# A nanobody against a DUF721 protein

The target is a DUF721 domain-containing protein from Candidatus Yanofskybacteria: MFKSIGIITEKRKNFFKNRITKDNSVKDAMEEFLNIFFIKEKKLFKNKITVVISGNNLIISAPNKIVANEMAMRIGELTMIFKKKNLLFDRVIIK

The starting nanobody is: QVQLQESGGGLVQAGGSLRLSCAASGSSFRIYSMGWYRQAPGKEREFVAGITNNGKENYADSVKGRFTISRDNAKNTVYLQMNSLKPEDTAVYYCAVLTYFPPKKNSDDFEFIFYWGQGTQVTVSS

Predicted structure:
């Protein structure tokens, strides 16, 4: 019982740390992508590109279809940044 | 649907070489990138190497200079040439392919799907 209680507590700590680290890594990856590709437009889109992790899915909300299409055309570059940060997803959805 | 066929794994002594292959087949898909990941026992799956449809290559720091990724677009096949293999390269190697299918009805969302191979074991002995 004592060991089981300790194991449960440690798994809970690791869950919070892993989730916080993953969220920060996704934010860093998106910032890197936007700096490379949207450097002039970045201030126009300030806080208008949102990113949500849902299970193994990544959902990116763009401010309009033009930005969404530009991001989709460069999905290869975006996912390469994710790969180098060991960010693994089953799906990436750009809205 | 996309099917992935991996080959080329096996047992090799340290310092040796292996070449992995992964062929993607199926209907009505576009491949944006192909790559390799690996997972050692008790560890998380990690990126090894990737190549975009434009031919841009990326490598994990641990394999730079030893591994070379390439692709044959006509065959939808990616290759990983692994040279100067070390015991720490021992892992199951997974092919990964990023694809796009036409949007579903009543949706203009862009959806990109990763397909994963079954994995091939690479074992590097001392």
């Amino acid at each position: 019982m004592f060991k089981s209680i300790g194991i449960i507590t440690e798994k809970r700590k690791n869950f919070f740390k892993n989730r916080i680290t993953k969220d920060n890594s996704v934010k860093d990856a998106m910032e890197e992508f936007l700096n490379i590709f949207f450097i002039k437009e970045k201030k126009l889109f300030k806080n208008k590109i949102t990113v949500v992790i849902s299970g193994n899915n990544l959902i990116i909300s763009a401010p309009n279809k033009i930005v969404a299409n530009e991001m989709a055309m460069r999905i290869g570059e975006l996912t390469m940044i994710f790969k180098k940060k060991n960010l693994l997803f089953d799906r990436v959805i750009i809205k | 649907q996309v099917q992935l066929q991996e080959s080329g794994g096996g047992l090799v002594q340290a310092g040796g070489s292996l070449r992995l292959s992964c062929a993607a087949s199926g209907s009505s898909f576009r491949i944006y990138s192909m790559g390799w990941y690996r997972q050692a026992p008790g560890k998380e799956r990690e990126f090894v190497a990737g190549i975009t449809n434009n031919g841009k290559e990326n490598y994990a720091d641990s394999v730079k200079g030893r591994f070379t990724i390439s692709r044959d677009n006509a065959k939808n096949t990616v290759y990983l040439q692994m040279n100067s293999l070390k015991p720490e390269d021992t892992a199951v190697y997974y092919c990964a392919v990023l694809t796009y299918f036409p949007p579903k009805k009543n949706s203009d969302d862009f959806e990109f799907i990763f397909y994963w191979g079954q994995g091939t074991q690479v074992t590097v002995s001392s």

The site has a helical face, running from target Lys65 past Ala72 and Ile75 to Lys83, beside a strand spanning Arg91 to Lys95. The binder's CDR3 lies along that strand, with Phe110, Phe112 and Phe114 making backbone hydrogen bonds to target Ile94, Val92 and the preceding loop residue Asp90, respectively. CDR1 and the framework meet the helical face.

Numbering is sequential along each chain, without an antibody scheme. Edited residues are always the binder's, and their contact partners the target's. Nothing here is measured: structures and binding effects alike are computed.

## CDR3 and its neighbours on the helical face

Round 1 combines Tyr32Asn and Phe110Gly. Tyr32 rests on Ile75, while Phe110 lies against Ala68, Asn69, Ala72 and Ile94. Predicted affinity falls sharply, and the starting design remains the reference, the best so far. The variant cannot be placed reliably. Lost aromatic packing is a likely cause, though neither edit is isolated.

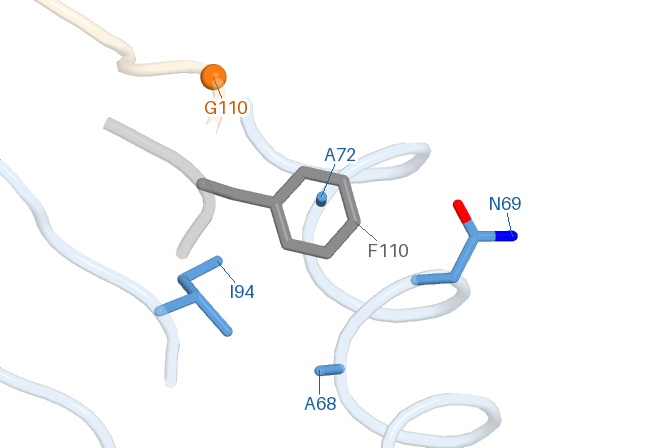
Phe110Gly overlaid on the earlier pose, with the old side chain gray, the new residue orange, and target Ala68, Asn69, Ala72 and Ile94 blue. Dashes in these pictures mark polar contacts in a single prediction; a bond that most other predictions lack is treated as absent in the text.

Round 2 pairs Phe110Leu, at that same patch, with Leu98Ser, whose leucine touches Ile75 and Thr79. The modelled interaction gets far weaker. No dependable pose emerges, perhaps because both edits remove hydrophobic surface.

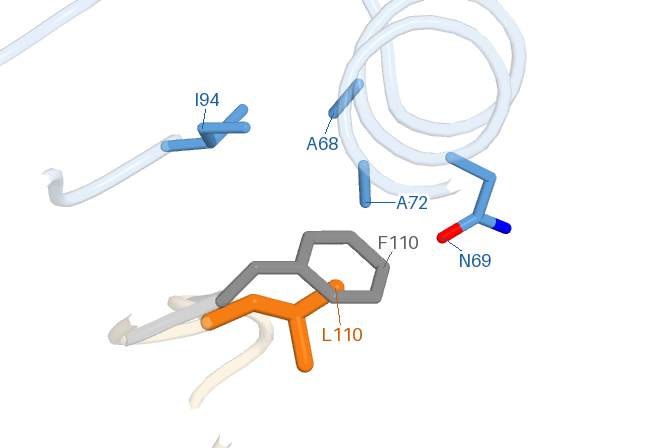
Phe110Leu beside target Ala68, Asn69, Ala72 and Ile94.

Round 3 brings Asn58Thr in CDR2 and Asp108Pro in CDR3. Asn58 touches Met80, and Asp108 forms a salt bridge with Lys65. The pair is predicted to be tolerated, without gain, and is not kept. Thr58 reaches Met80 and Lys84, while Pro108 only grazes Lys65. Either the bridge matters little or the edits offset each other.

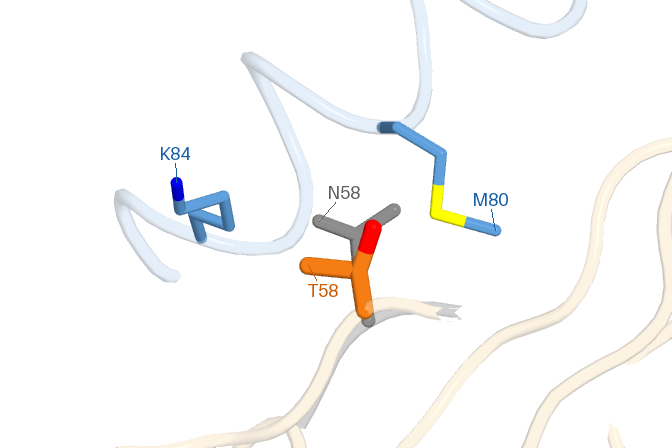
Asn58Thr with target Met80 and Lys84.

## Along the target strand

Round 4 tries Phe112Leu alone, replacing a ring that sits among Ala72, Ile75 and Ile94. The predicted effect is strongly negative. There is no trustworthy pose to inspect, but hydrophobicity alone seems insufficient: this spot probably needs the ring's reach and flat shape.

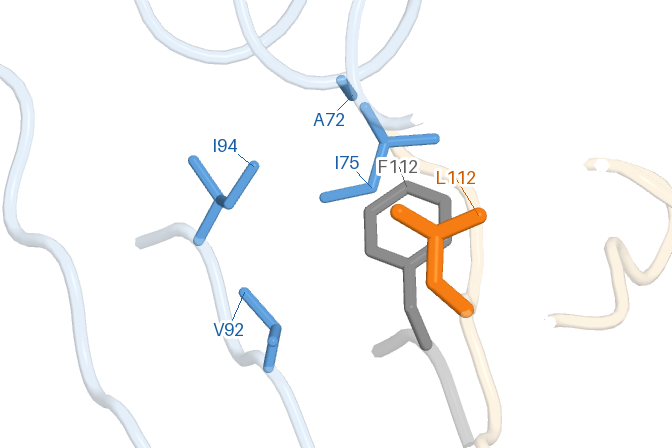
Phe112Leu overlaid on the earlier pose, with target Ala72, Ile75, Val92 and Ile94.

Round 5 couples Phe112Leu with Phe114Thr, changing that ring and the one against Thr79 and Asp90. Predicted affinity drops steeply. The binder's placement is uncertain, and the leucine could account for the loss by itself.

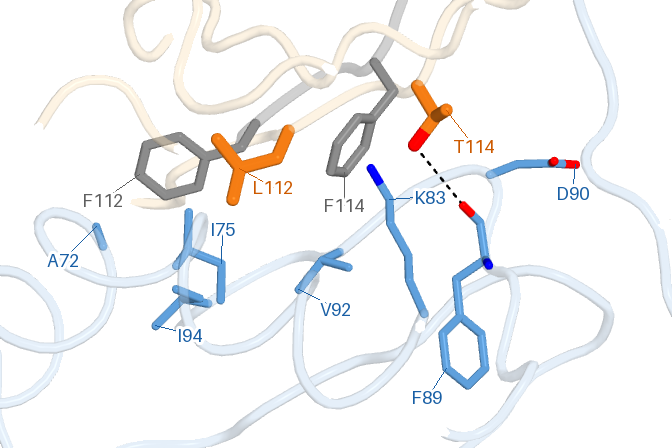
Phe112Leu and Phe114Thr amid target Ala72, Ile75, Asp90, Val92 and Ile94.

Round 6 makes Glu111Val, where the glutamate lies against Arg91 in a salt bridge. Predicted affinity rises, and this becomes the reference. Val111 only brushes Val92 and Ile93, while binder Asp108 gains a backbone hydrogen bond to Lys65. The valine's contacts hardly explain the gain; its β-branched side chain may favor the extended backbone needed for strand pairing.

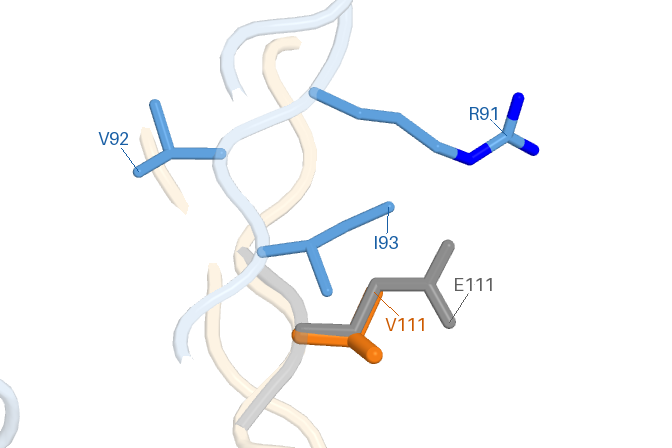
Glu111Val opposite target Arg91, Val92 and Ile93.

Round 7 tests Phe112Leu with Ile113Arg. Phe112 still meets Ala72, Ile75 and Ile94, and Ile113 leans on Arg91. The pair is predicted to be severely damaging, and no clear pose results. An arginine facing Arg91 might add repulsion, but losing the ring is explanation enough.

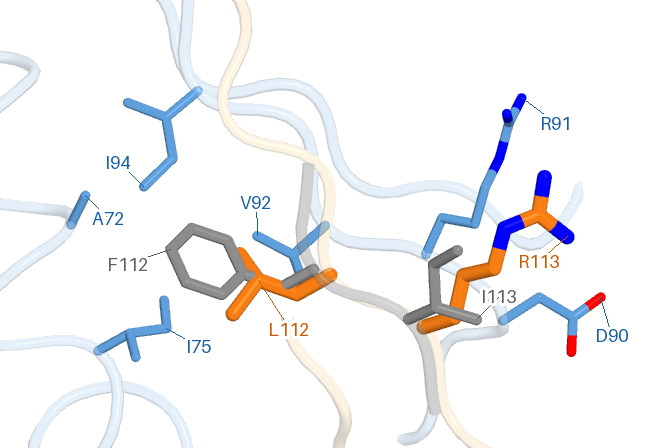
Phe112Leu and Ile113Arg near target Ala72, Ile75, Arg91 and Ile94.

Round 8 introduces Tyr32Trp and Phe112Tyr, enlarging aromatics that both touch Ile75. The modelled interaction weakens greatly. The geometry is unresolved, so crowding at either position, or burial of the new hydroxyl, is only a guess.

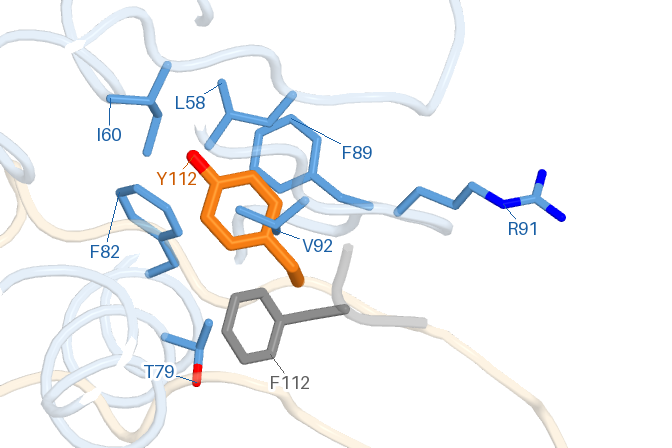
Phe112Tyr overlaid on the earlier pose, with target residues including Thr79, Phe82, Phe89 and Val92.

Round 9 makes Ile113Tyr and Phe114Ala, the former facing Arg91 and the latter Thr79 and Asp90. Predicted affinity is essentially unchanged, so the reference stands. Tyr113 still contacts Arg91, and Ala114 loses Thr79 but keeps its packing and backbone bond with Asp90. Position 114 may contribute mainly through its backbone, although compensation between the edits is possible.

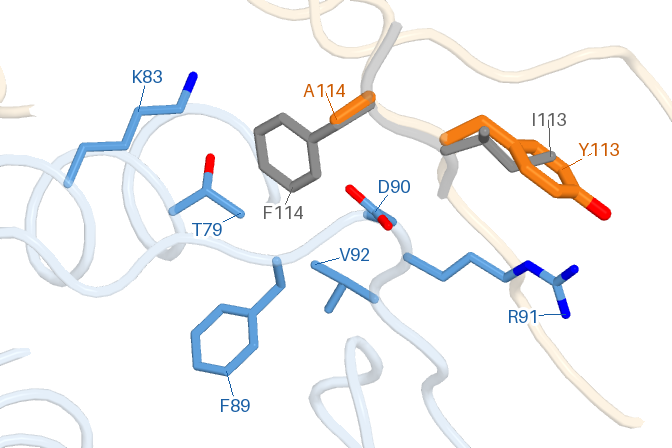
Ile113Tyr and Phe114Ala with target Thr79, Lys83, Asp90 and Arg91.

Round 10 joins Ser107Gln, at a serine that skims Lys65, with Phe112Val, at the ring between Ala72, Ile75 and Ile94. The predicted effect is heavily negative. No reliable complex is obtained; valine is plausibly too short to stand in for the ring, and the glutamine's share is unknown.

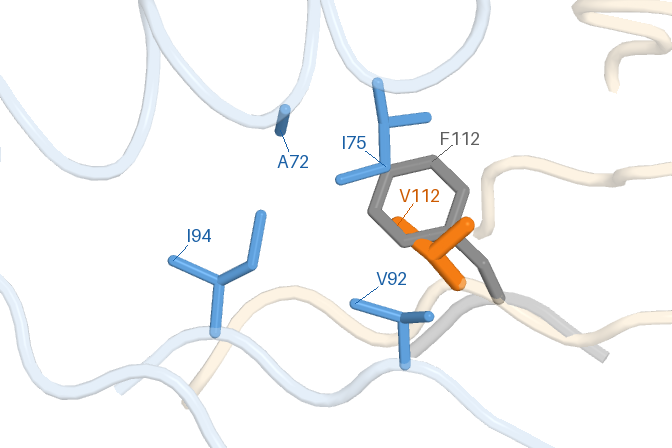
Phe112Val facing target Ala72, Ile75, Val92 and Ile94.

## The basic residues around the site

Round 11 combines Ser33Glu in CDR1 with Ser107Gly. In the reference, Ser33 lightly touches Thr79 and Lys83, as Ser107 does Lys65. The modelled interaction gets stronger, and both edits are carried forward. Glu33 forms a salt bridge with Lys83 and Gly107 a backbone hydrogen bond to Lys65, though binder Phe110 stops packing against Ile94. Charge pairing and a more pliable loop could each help.

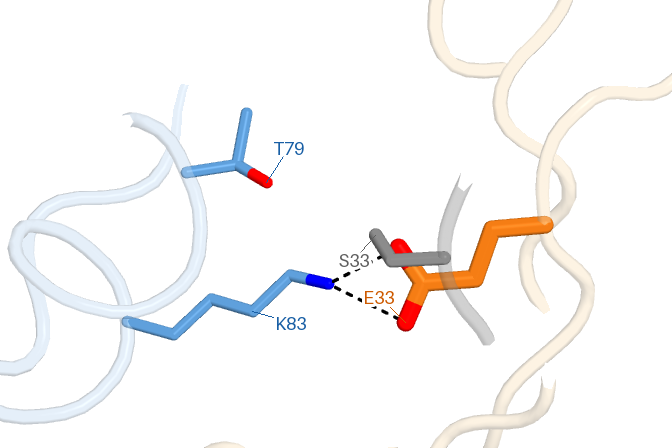
Ser33Glu beside target Thr79 and Lys83.

Round 12 takes Ile113Tyr alone, at the contact with Arg91. Predicted affinity falls. Tyr113 keeps that contact, but binder Trp116 loses a hydrogen bond to Asp90. Meanwhile binder Tyr37 gains one to Lys83, and binder Leu98 and Phe110 regain packing on Ile75 and Ile94, respectively. These mixed changes do not readily explain the loss. The contrast with round 9 suggests that the tyrosine's effect depends on its surroundings.

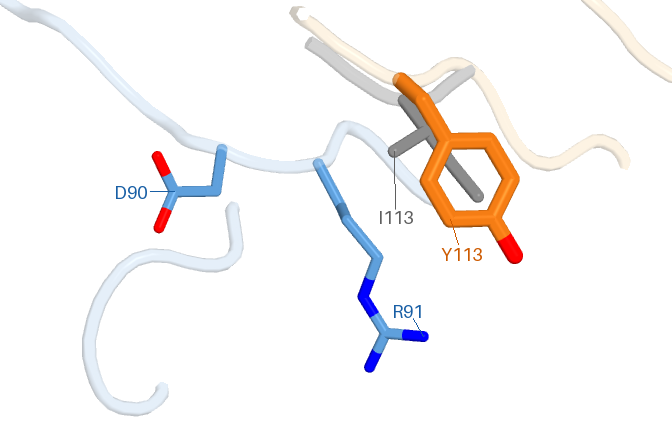
Ile113Tyr next to target Asp90 and Arg91.

## Where the helical face meets the strand

Round 13 tries Phe112Arg and Ile113Val, where the ring now touches Ala72 and Ile75 and the isoleucine Arg91. This is predicted to be very damaging. The pose is undetermined, but putting a charge into a nonpolar patch is the likelier culprit.

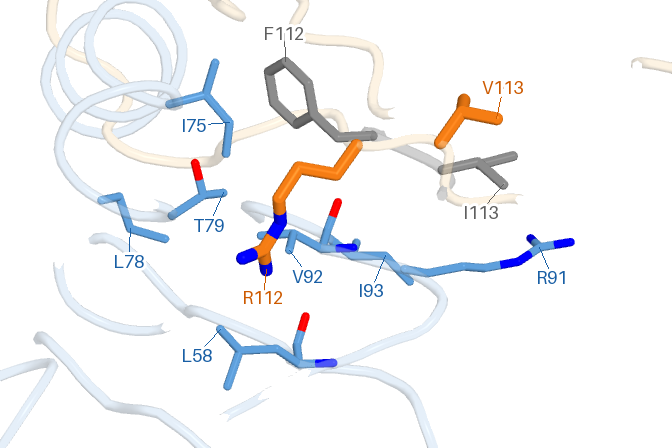
Phe112Arg and Ile113Val overlaid on the earlier pose, near target Ile75, Thr79, Arg91 and Val92.

Round 14 pairs Asp109Ser with Phe110Trp. Asp109 makes salt bridges to Lys65 and Lys95 and lies against Ile93 and Lys95; Phe110 covers Ala68, Asn69 and Ala72. The pair is predicted to be advantageous and enters the reference. Ser109 retains only packing on Lys95. Trp110 keeps Ala72 and the backbone bond to Ile94 and adds a hydrogen bond to Asn69, while binder Phe112 gains packing on Val92 and Ile94. An indole, offering both a ring and a donor, may suit this partly polar patch, but the edits are not tested separately.

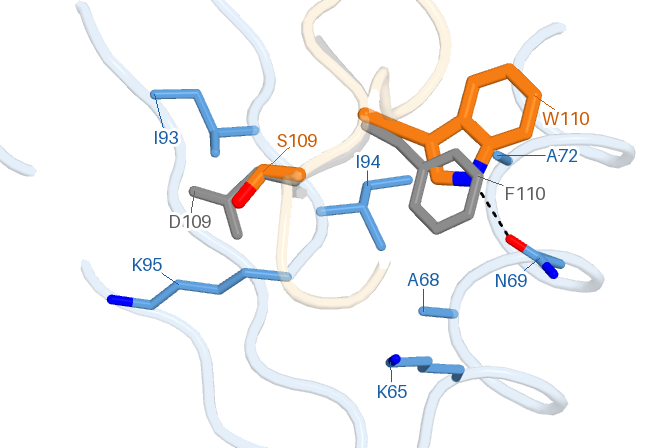
Asp109Ser and Phe110Trp with target Lys65, Asn69, Ala72, Ile94 and Lys95.

Round 15 makes Asn106Pro and Phe112Leu. Asn106 rests on Lys65, and Phe112 on Ala72, Ile75, Val92 and Ile94. Predicted affinity falls a long way. Leu112 holds the strand and Ile75 but no longer reaches Ala72, and Pro106 scarcely meets Lys65. Binder Phe47 also loses Met80, while binder Phe114 picks up Phe89. This fits the idea that leucine cannot span the space the ring fills, though the proline may contribute.

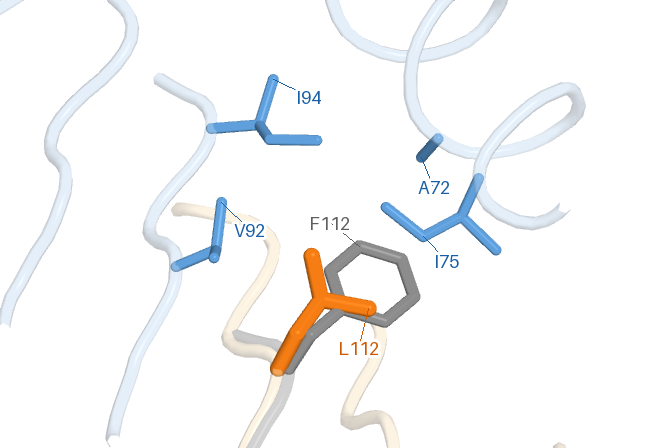
Phe112Leu among target Ala72, Ile75, Val92 and Ile94.

Round 16 combines Ser109Gly, at the Lys95 contact, with Phe112Tyr, in that same nonpolar patch. The modelled interaction becomes much weaker. Tyr112 keeps most of the ring's contacts and Gly109 only skirts the strand, but the binder shifts. Its Tyr32 leaves Ile75 and Gly76, and its Glu33 loses Lys83. New contacts form from binder Tyr37 to Gly76 and Glu77, and from binder Glu44 to Lys84, apparently without compensating. The hydroxyl may fit only by displacing the nanobody, although the glycine could also loosen the loop.

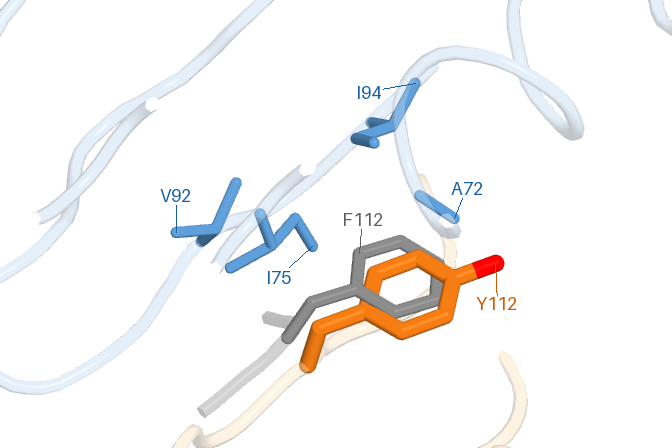
Phe112Tyr with the old binder overlaid on the new pose, beside target Ala72, Ile75, Val92 and Ile94.

## The whole interface

The best design comes from round 14 and carries Ser33Glu, Ser107Gly, Asp109Ser, Phe110Trp and Glu111Val. Its interface is modelled with confidence, and its predicted affinity is far above that of the start.

Its sequence is: QVQLQESGGGLVQAGGSLRLSCAASGSSFRIYEMGWYRQAPGKEREFVAGITNNGKENYADSVKGRFTISRDNAKNTVYLQMNSLKPEDTAVYYCAVLTYFPPKKNGDSWVFIFYWGQGTQVTVSS

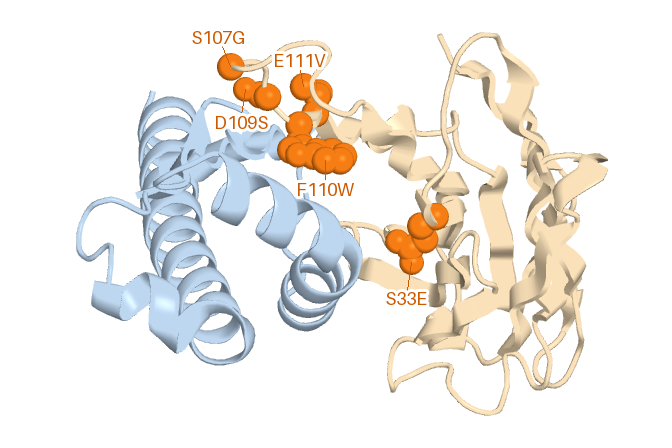
The final complex, with the target pale blue, the binder pale orange and side chains that differ from the start as orange spheres.

The predictions favor a CDR3 whose backbone at 110, 112 and 114 pairs with target Ile94, Val92 and Asp90. Above all they favor phenylalanine at binder position 112: every variant with leucine, valine, tyrosine or arginine there fares far worse, although only leucine is tested alone. Position 110 appears to want a large aromatic, with tryptophan able to bond to target Asn69. Valine is preferred to glutamate at 111, and isoleucine is safer than tyrosine at 113, whereas the ring at 114 may be dispensable.

Around this core, the favored design keeps binder Tyr32 on target Ile75, offers Glu33 to target Lys83, and has small residues at 107 and 109. CDR3 salt bridges seem negotiable. What the predictions argue against is stripping the aromatic at 110, or shrinking the ring at 112 or making it polar.